Redesigning a nanobody against a gamma carbonic anhydrase family protein

The target, a gamma carbonic anhydrase family protein from Desulfitibacter: MINEFRQSKPDLDHESYIAETGVAIGRVKLGFGSSIWYNAVVRGDINYITIGDHSNVQDNAVLHVGMKHPVEVGDYTSIAHGAVLHGCTIGNYCLVGMNAVVLNGALVGDNCMIGAGTVITQNMVIPVNSLVVGTPGKVVREIKPEELKEIHVFARRYEYLWRKYYSK

The starting nanobody, numbered sequentially along the chain: QVQLVESGGGLVQAGGSLRLSCAASGSTSRIKAMGWYRQAPGKQRELVAAITSDGGINYADSVKGRFTLSRDNAKNTVYLQMNSLKPEDTAVYYCNVWKTTHYWGQGTQVTVSS

Computed backbone of the complex, before any changes:
């Protein structure tokens, strides 16, 4: 479902994918090769949401904004099942784990892995190359080269899936 | 474009203090964060301290209680007050502005002798 909000309509690249039950509302930009999956909600009504290229918003994930806090998601970044992003910035080559929560003003640098169920609190700044776990989230170490490879493969796998099997 | 002018740095004895300054100019609306990173020889660049647009301040664990980040909004300037310096603090310190991308200063050397 693709809906306008106050004359702003989602700008989805012609080589992108939104599932039948995925929702994009208002000021949403979705880049080349990116995807929004089943029951995901990307609602850019009172501020904007940008999602870069080759990224994915998986089943039941929620992206929403605040009046002073847009959402920006970089390239090759996966927002896994049930994750909630509210008014935050996620860099390139990130994996936001299942049911993770990222709150207003949080900034996650490039090449980060956010563990499943992690809560990134308001205004937290996560440096590049971090593994973050826990509630509240804490940087526990730098990401390993093999983990960065896994992030790349995961993003490409989601793009392959929709191109091959889900988009007609 | 954002231009960064760094000042401060130098050689200091262990236990001493230095104050770093970084002024941002140019297209400075919508800055998400300003702060300092550092890089020691043979190591990756690491966050030292950053302040977000909402005023939240983040410190690396290794500097908490010794370093203080502050911001002068009128001048788009951040200051890093570094007290109780240790030899382990020796590094090149880089000013960083996070807007749509990261803008970096040229770096200033801080050397702490024992």
């Amino acid at each position: 479902m693709i809906n306008e909000f106050r004359q702003s309509k989602p700008d989805l690249d012609h080589e992108s994918y939104i599932a039948e039950t995925g929702v994009a509302i208002g000021r949403v930009k979705l880049g080349f090769g990116s995807s929004i999956w089943y029951n995901a909600v990307v609602r850019g009504d009172i501020n904007y949401i940008t999602i870069g290229d080759h990224s994915n918003v998986q089943d039941n994930a929620v992206l929403h904004v605040g009046m002073k806090h847009p959402v920006e998601v970089g390239d090759y970044t996966s927002i896994a099942h049930g994750a909630v992003l509210h008014g935050c910035t996620i860099g390139n080559y990130c994996l936001v784990g299942m049911n993770a929560v990222v709150l207003n003003g949080a900034l996650v640098g490039d090449n980060c892995m956010i563990g499943a169920g992690t809560v990134i609190t308001q205004n937290m700044v996560i440096p590049v190359n971090s593994l973050v776990v826990g509630t509240p989230g804490k940087v526990v170490r730098e990401i390993k080269p093999e983990e960065l490879k896994e992030i790349h493969v995961f993003a490409r796998r989601y793009e392959y899936l929709w191109r091959k099997y889900y988009s007609k | 474009q954002v231009q960064l002018v760094e000042s401060g740095g130098g050689l200091v004895q262990a236990g001493g203090s230095l104050r770093l300054s970084c002024a941002a100019s140019g297209s400075t609306s919508r800055i998400k964060a300003m702060g300092w990173y550092r890089q020691a020889p043979g190591k990756q660049r690491e966050l030292v301290a950053a302040i977000t647009s909402d005023g939240g301040i983040n410190y690396a664990d290794s500097v908490k209680g010794r370093f203080t980040l502050s911001r002068d909004n009128a001048k788009n300037t951040v200051y890093l007050q570094m007290n109780s310096l240790k030899p382990e603090d020796t590094a090149v310190y880089y000013c960083n502005v996070w807007k749509t991308t990261h803008y970096w200063g040229q770096g200033t050397q801080v050397t702490v002798s024992s």

All structures and outcomes here are computed, and none has been confirmed by experiment.

The first variant combines D54E and G56Y in CDR2 with H102Q in CDR3, and the predicted consequence for complex formation is a gain. The longer E54 keeps the hydrogen bond to the target's H69 and now also rests against it. Y56 leans on the target's N123, which glycine hardly reached, displacing the binder's T52 as its contact, while Q102 just brushes the target. No single change can take the credit, and all three enter the working design.

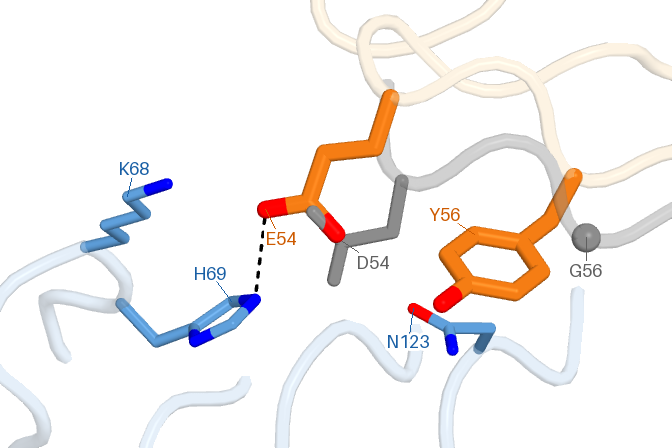
D54E and G56Y near the target's K68, H69 and N123, with old side chains gray, new ones orange and target residues blue. The close-ups each come from a single predicted structure, whose polar contacts are dashed; the text counts only contacts that most of the models share.

Our model suggests that W98F, in CDR3, greatly enhances recognition of the target. Both rings sit against the target's T89, L107, V108 and G109, so the benefit may come from a smaller ring letting the nanobody settle differently. The binder's R30 now meets the target's Y48, and framework Y37 hydrogen bonds to the backbone of the target's V128, although N58 in CDR2 loses its backbone hydrogen bonds. F98 is kept.

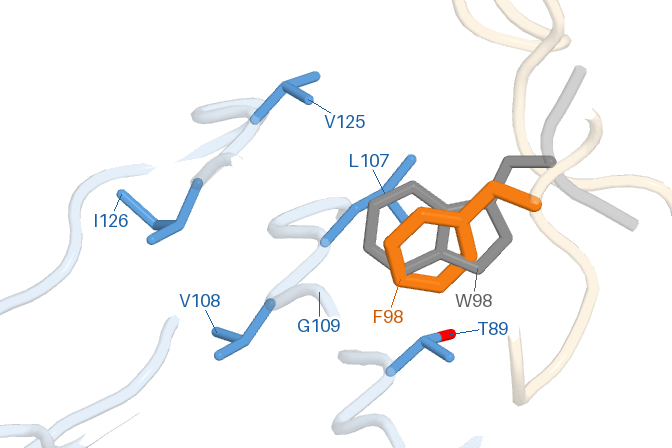
W98F beside the target's T89, L107, V108 and G109.

For N58F, in CDR2, the predicted outcome is a gain of affinity. Asparagine lay against the target's V125, whereas phenylalanine makes no lasting contact, so the contacts do not explain the improvement. F58 joins the working design.

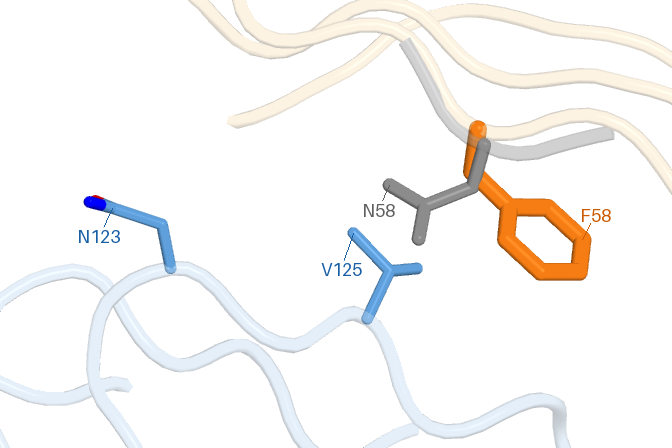
N58F with the target's N123 and V125.

Against the working design, the CDR3 change T101R is predicted to do worse. Threonine hydrogen bonds to the target's N92 and D110, but arginine only grazes them, and the neighboring T100 loses its packing on the target's E72. A positive charge near an aspartate sounds attractive, yet this spot seems to suit a short hydroxyl side chain. T101 stays.

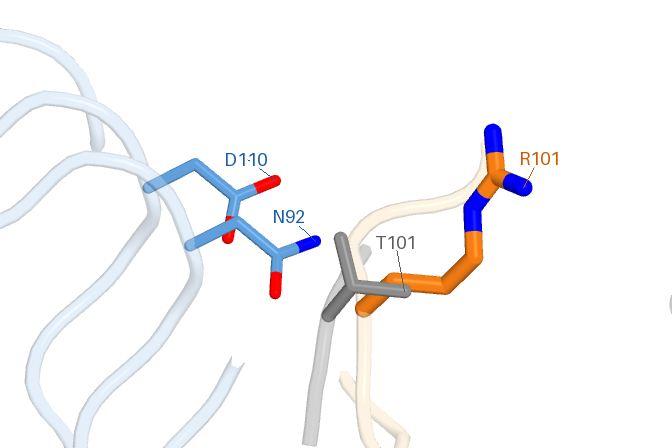
T101R with the target's N92 and D110.

The bottom line on K32W, in CDR1, is much poorer predicted binding. Lysine forms a salt bridge with the target's E72 and lies against its L107. Tryptophan brings bulk and no charge, and the model can no longer place the nanobody reliably. The lost charge pair is a plausible cause, though shape may matter too. K32 stays.

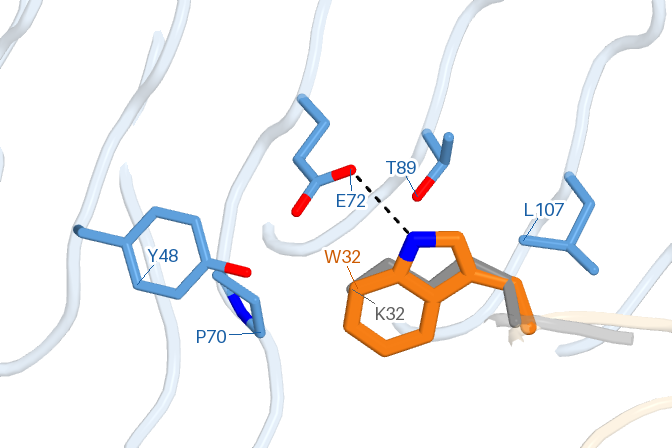
K32W among the target's Y48, P70, E72, T89 and L107.

With E54G, F98W and T100R together, the nanobody is expected to be a far weaker binder. Glycine gives up the hydrogen bond to the target's H69, and tryptophan covers most of the same patch as phenylalanine but misses T89. Arginine abandons threonine's hydrogen bond to the target's E72 and its packing on E72 and V73. Any of these could contribute, and none is kept.

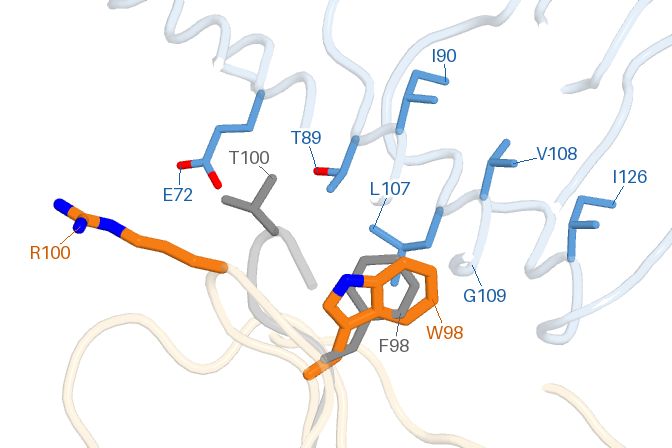
F98W and T100R near the target's E72, T89, L107 and V108.

The computed effect of R30W, in CDR1, on complex formation is a large loss. Arginine lay against the target's Y48, while tryptophan finds no stable partner. The interface also rearranges: the binder's K99 gains a salt bridge with the target's E72, but Y37 lets go of the target's V128 and E54 loses its bond to H69. That wider disturbance may be the real cost, and the change is dropped.

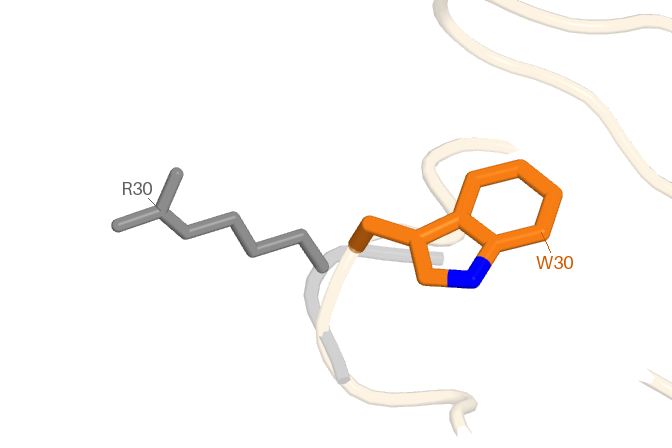
R30W, with the old binder laid onto the new pose and no target residue close enough to draw.

The model suggests that T100S, in CDR3, hinders recognition. Serine retains a hydroxyl, yet loses both the hydrogen bond to the target's E72 and the snug contact with E72 and V73. Threonine's methyl group probably fills space and helps aim the hydroxyl, so T100 remains.

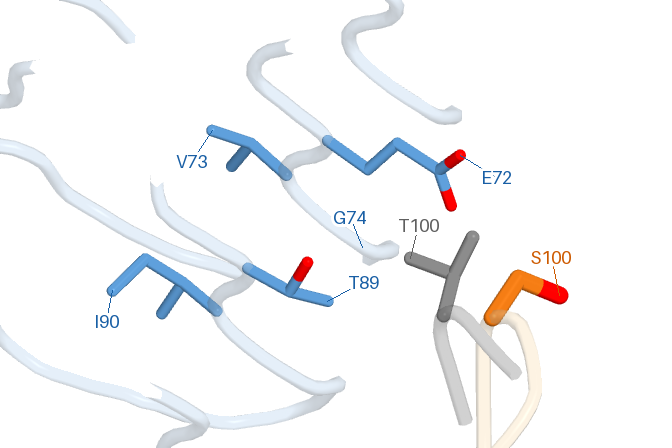
T100S beside the target's E72, V73 and G74.

Combining E54N, F98W and Q102N gives a large predicted loss of affinity. N54 no longer hydrogen bonds to the target's H69. N102 still bonds to the target's D110, but lacks glutamine's packing on G109, D110 and V128. Tryptophan touches everything phenylalanine did, plus the target's G91, a reminder that touching more need not mean fitting better. The effects cannot be separated, and all three changes are discarded.

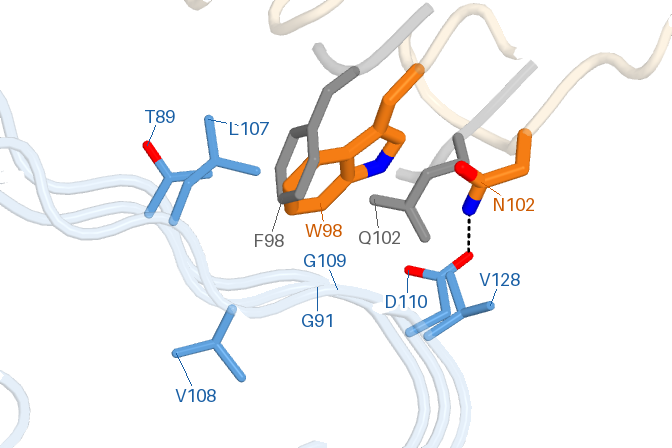
F98W and Q102N near the target's L107, V108, G109, D110 and V128.

Compared with the working design, F98Q comes out better in the model. The ring's packing on the target's T89, L107, V108 and G109 gives way to a hydrogen bond with the backbone of V108. The binder's T52 also comes to rest on L107, while Q102 loses some contact with D110. This greasy-looking patch apparently offers a backbone partner that a slim polar side chain can use. Q98 is carried forward.

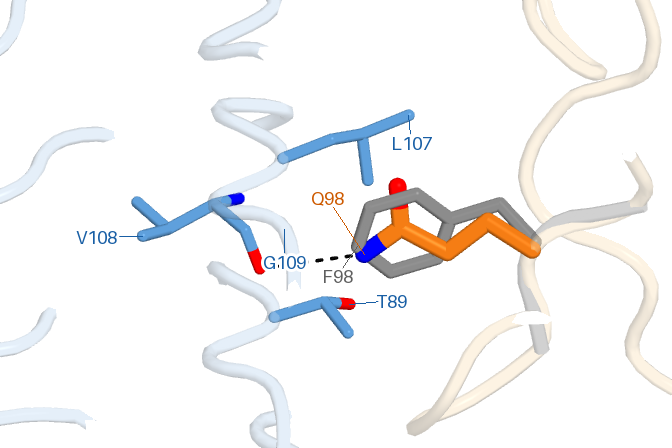
F98Q with the target's T89, L107, V108 and G109.

The upshot of R30G is that predicted binding is about the same. Glycine gives up the contact with the target's Y48, which suggests that this contact is dispensable and that tryptophan's trouble here came from its own bulk or character. With nothing gained, the working design keeps R30.

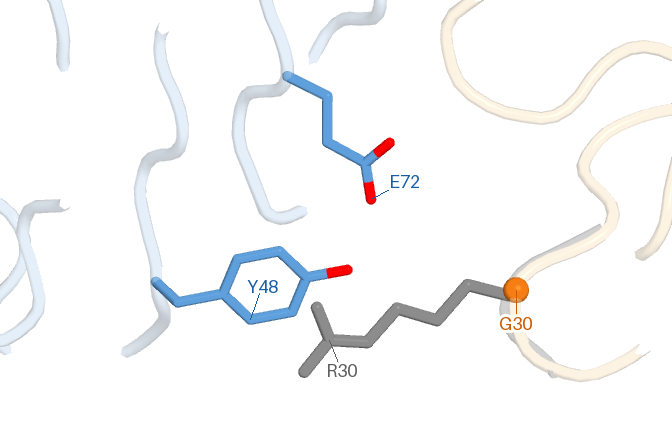
R30G with the target's Y48 and E72.

A variant carrying K32Q, E54Y and K99R is predicted to be a much weaker binder, and the model finds no dependable arrangement for the complex. Glutamine cannot reproduce K32's salt bridge with the target's E72, and tyrosine replaces the acid that bonded to H69. K99, in CDR3, only skimmed the target to begin with. The first two changes are the likelier suspects, but that is an inference, and all are rejected.

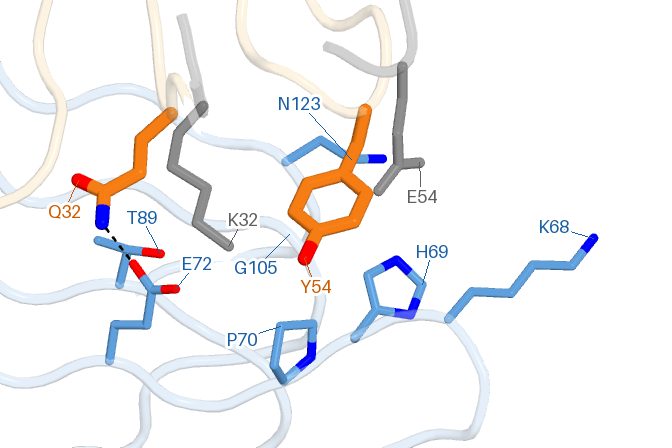
K32Q and E54Y near the target's H69, P70, E72 and T89.

For T100G, the modelled consequence is a large loss in complex formation. Glycine has no side chain to bond to the target's E72 or rest on V73, and the nearby Q102 loses its hydrogen bond to the backbone of the target's D110. The drop is steeper than with serine, consistent with threonine both gripping the target and steadying CDR3. T100 stays.

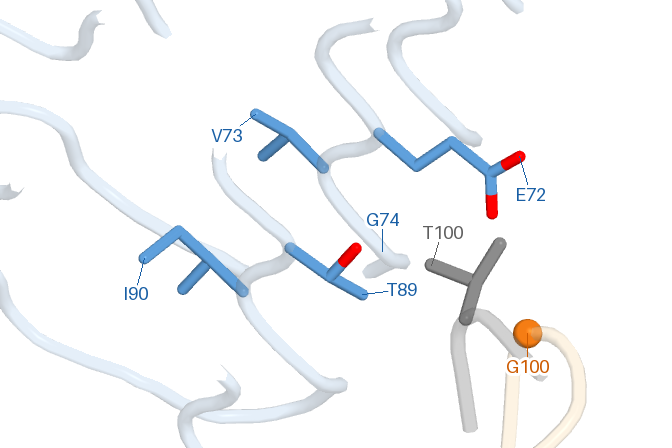
T100G beside the target's E72, V73 and G74.

Our model indicates that T52I, in CDR2, severely hinders recognition. Threonine sits against the target's L107, so a more hydrophobic residue might seem a natural fit, but with isoleucine the binding position becomes uncertain. The space may be too tight, or the hydroxyl may support the loop; the contacts cannot tell us which. T52 is retained.

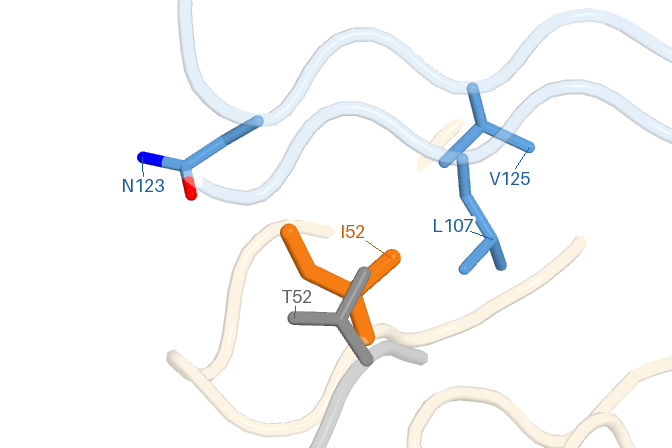
T52I with the target's L107, N123 and V125.

For K32R, E54T and Q102L together, the prediction is a steep loss of affinity, again without a trustworthy placement. Arginine preserves the charge that paired with the target's E72 but alters its shape. Threonine may be too short to reach H69, and leucine has no polar side chain to offer the backbone of the target's D110. Since these arrive together, we cannot say whether arginine alone would be tolerated. None is adopted.

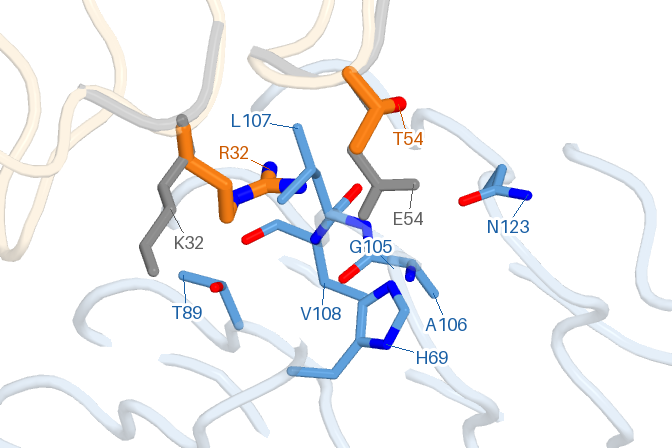
K32R and E54T near the target's H69, T89, L107 and N123, with the variant laid onto the earlier design's pose.

Set against the working design, Y56L is roughly equivalent in the model. By this stage tyrosine both rests on the target's N123 and hydrogen bonds to it. Leucine keeps only the packing, and the binder's T52 slips off L107. The hydrogen bond therefore looks optional, although Y56 stays in place.

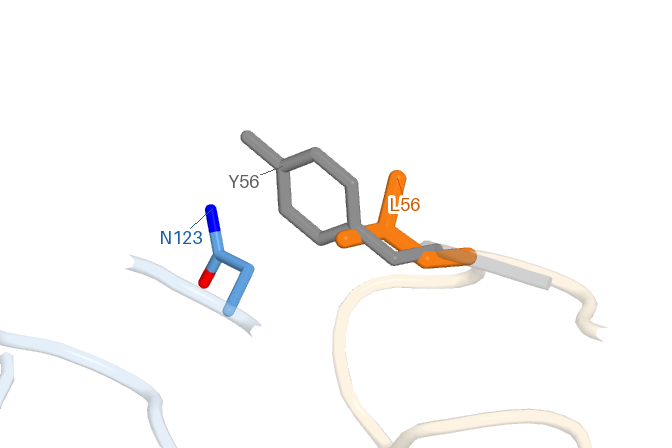
Y56L with the target's N123.

The verdict on Y56R is far poorer predicted binding. Tyrosine's contacts with the target's N123 give way to a complex the model cannot settle on. Since leucine is tolerated, the missing ring is an unlikely cause, and arginine's charge or length is the more probable one. The change is dropped.

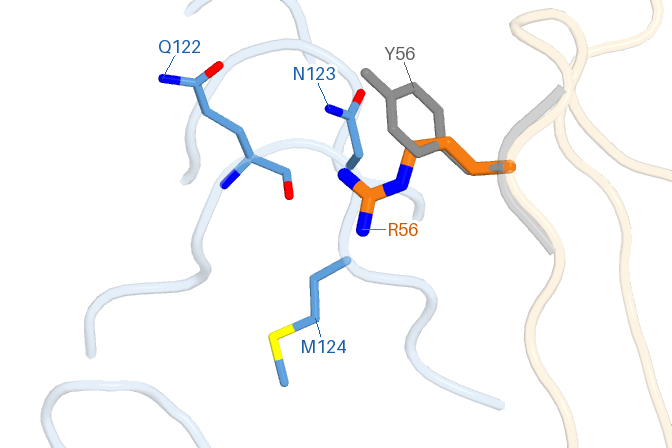
Y56R near the target's Q122, N123 and M124, with the variant laid onto the earlier design's pose.

The best design overall carries D54E, G56Y, N58F, W98Q and H102Q. It is predicted to bind far better than the starting nanobody, with a confidently modelled interface.

Its sequence: QVQLVESGGGLVQAGGSLRLSCAASGSTSRIKAMGWYRQAPGKQRELVAAITSEGYIFYADSVKGRFTLSRDNAKNTVYLQMNSLKPEDTAVYYCNVQKTTQYWGQGTQVTVSS

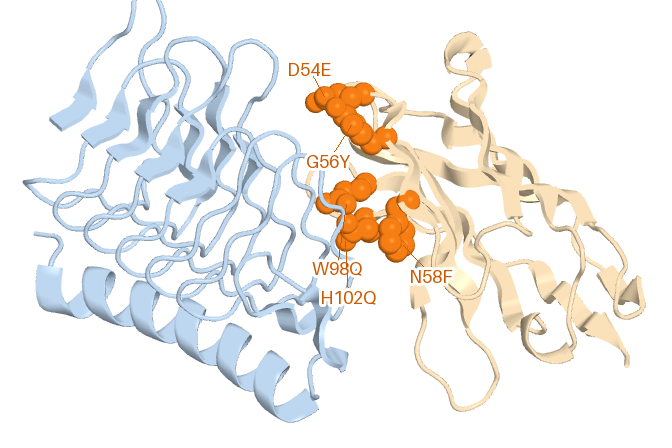
The final complex, with the target pale blue, the binder pale orange and side chains that differ from the start as orange spheres.

The predictions favor a binder that meets this target with well-fitted polar side chains. The target's E72 is served by a lysine at binder position 32 and a threonine at 100, which also covers V73. A second threonine at 101 suits the target's N92 and D110. At 98, glutamine reaching the backbone of the target's V108 does better than phenylalanine, which in turn beats tryptophan.

In CDR2, the model favors threonine at 52 against the target's L107, and an uncharged packing residue, tyrosine or leucine, at 56 against N123. Phenylalanine at 58 helps for reasons the contacts do not reveal. Glutamate at 54, facing the target's H69, and glutamine at 102, facing the backbone of D110, look worth keeping, though neither was changed alone. The framework completes the interface, with Y37, L47 and W104 around the target's P127 and V128, and Q44 at its E142.

Position 30 can do without a side chain, but the predictions argue against tryptophan there or at 32, isoleucine at 52, arginine at 56 or 101, and trimming the threonine at 100.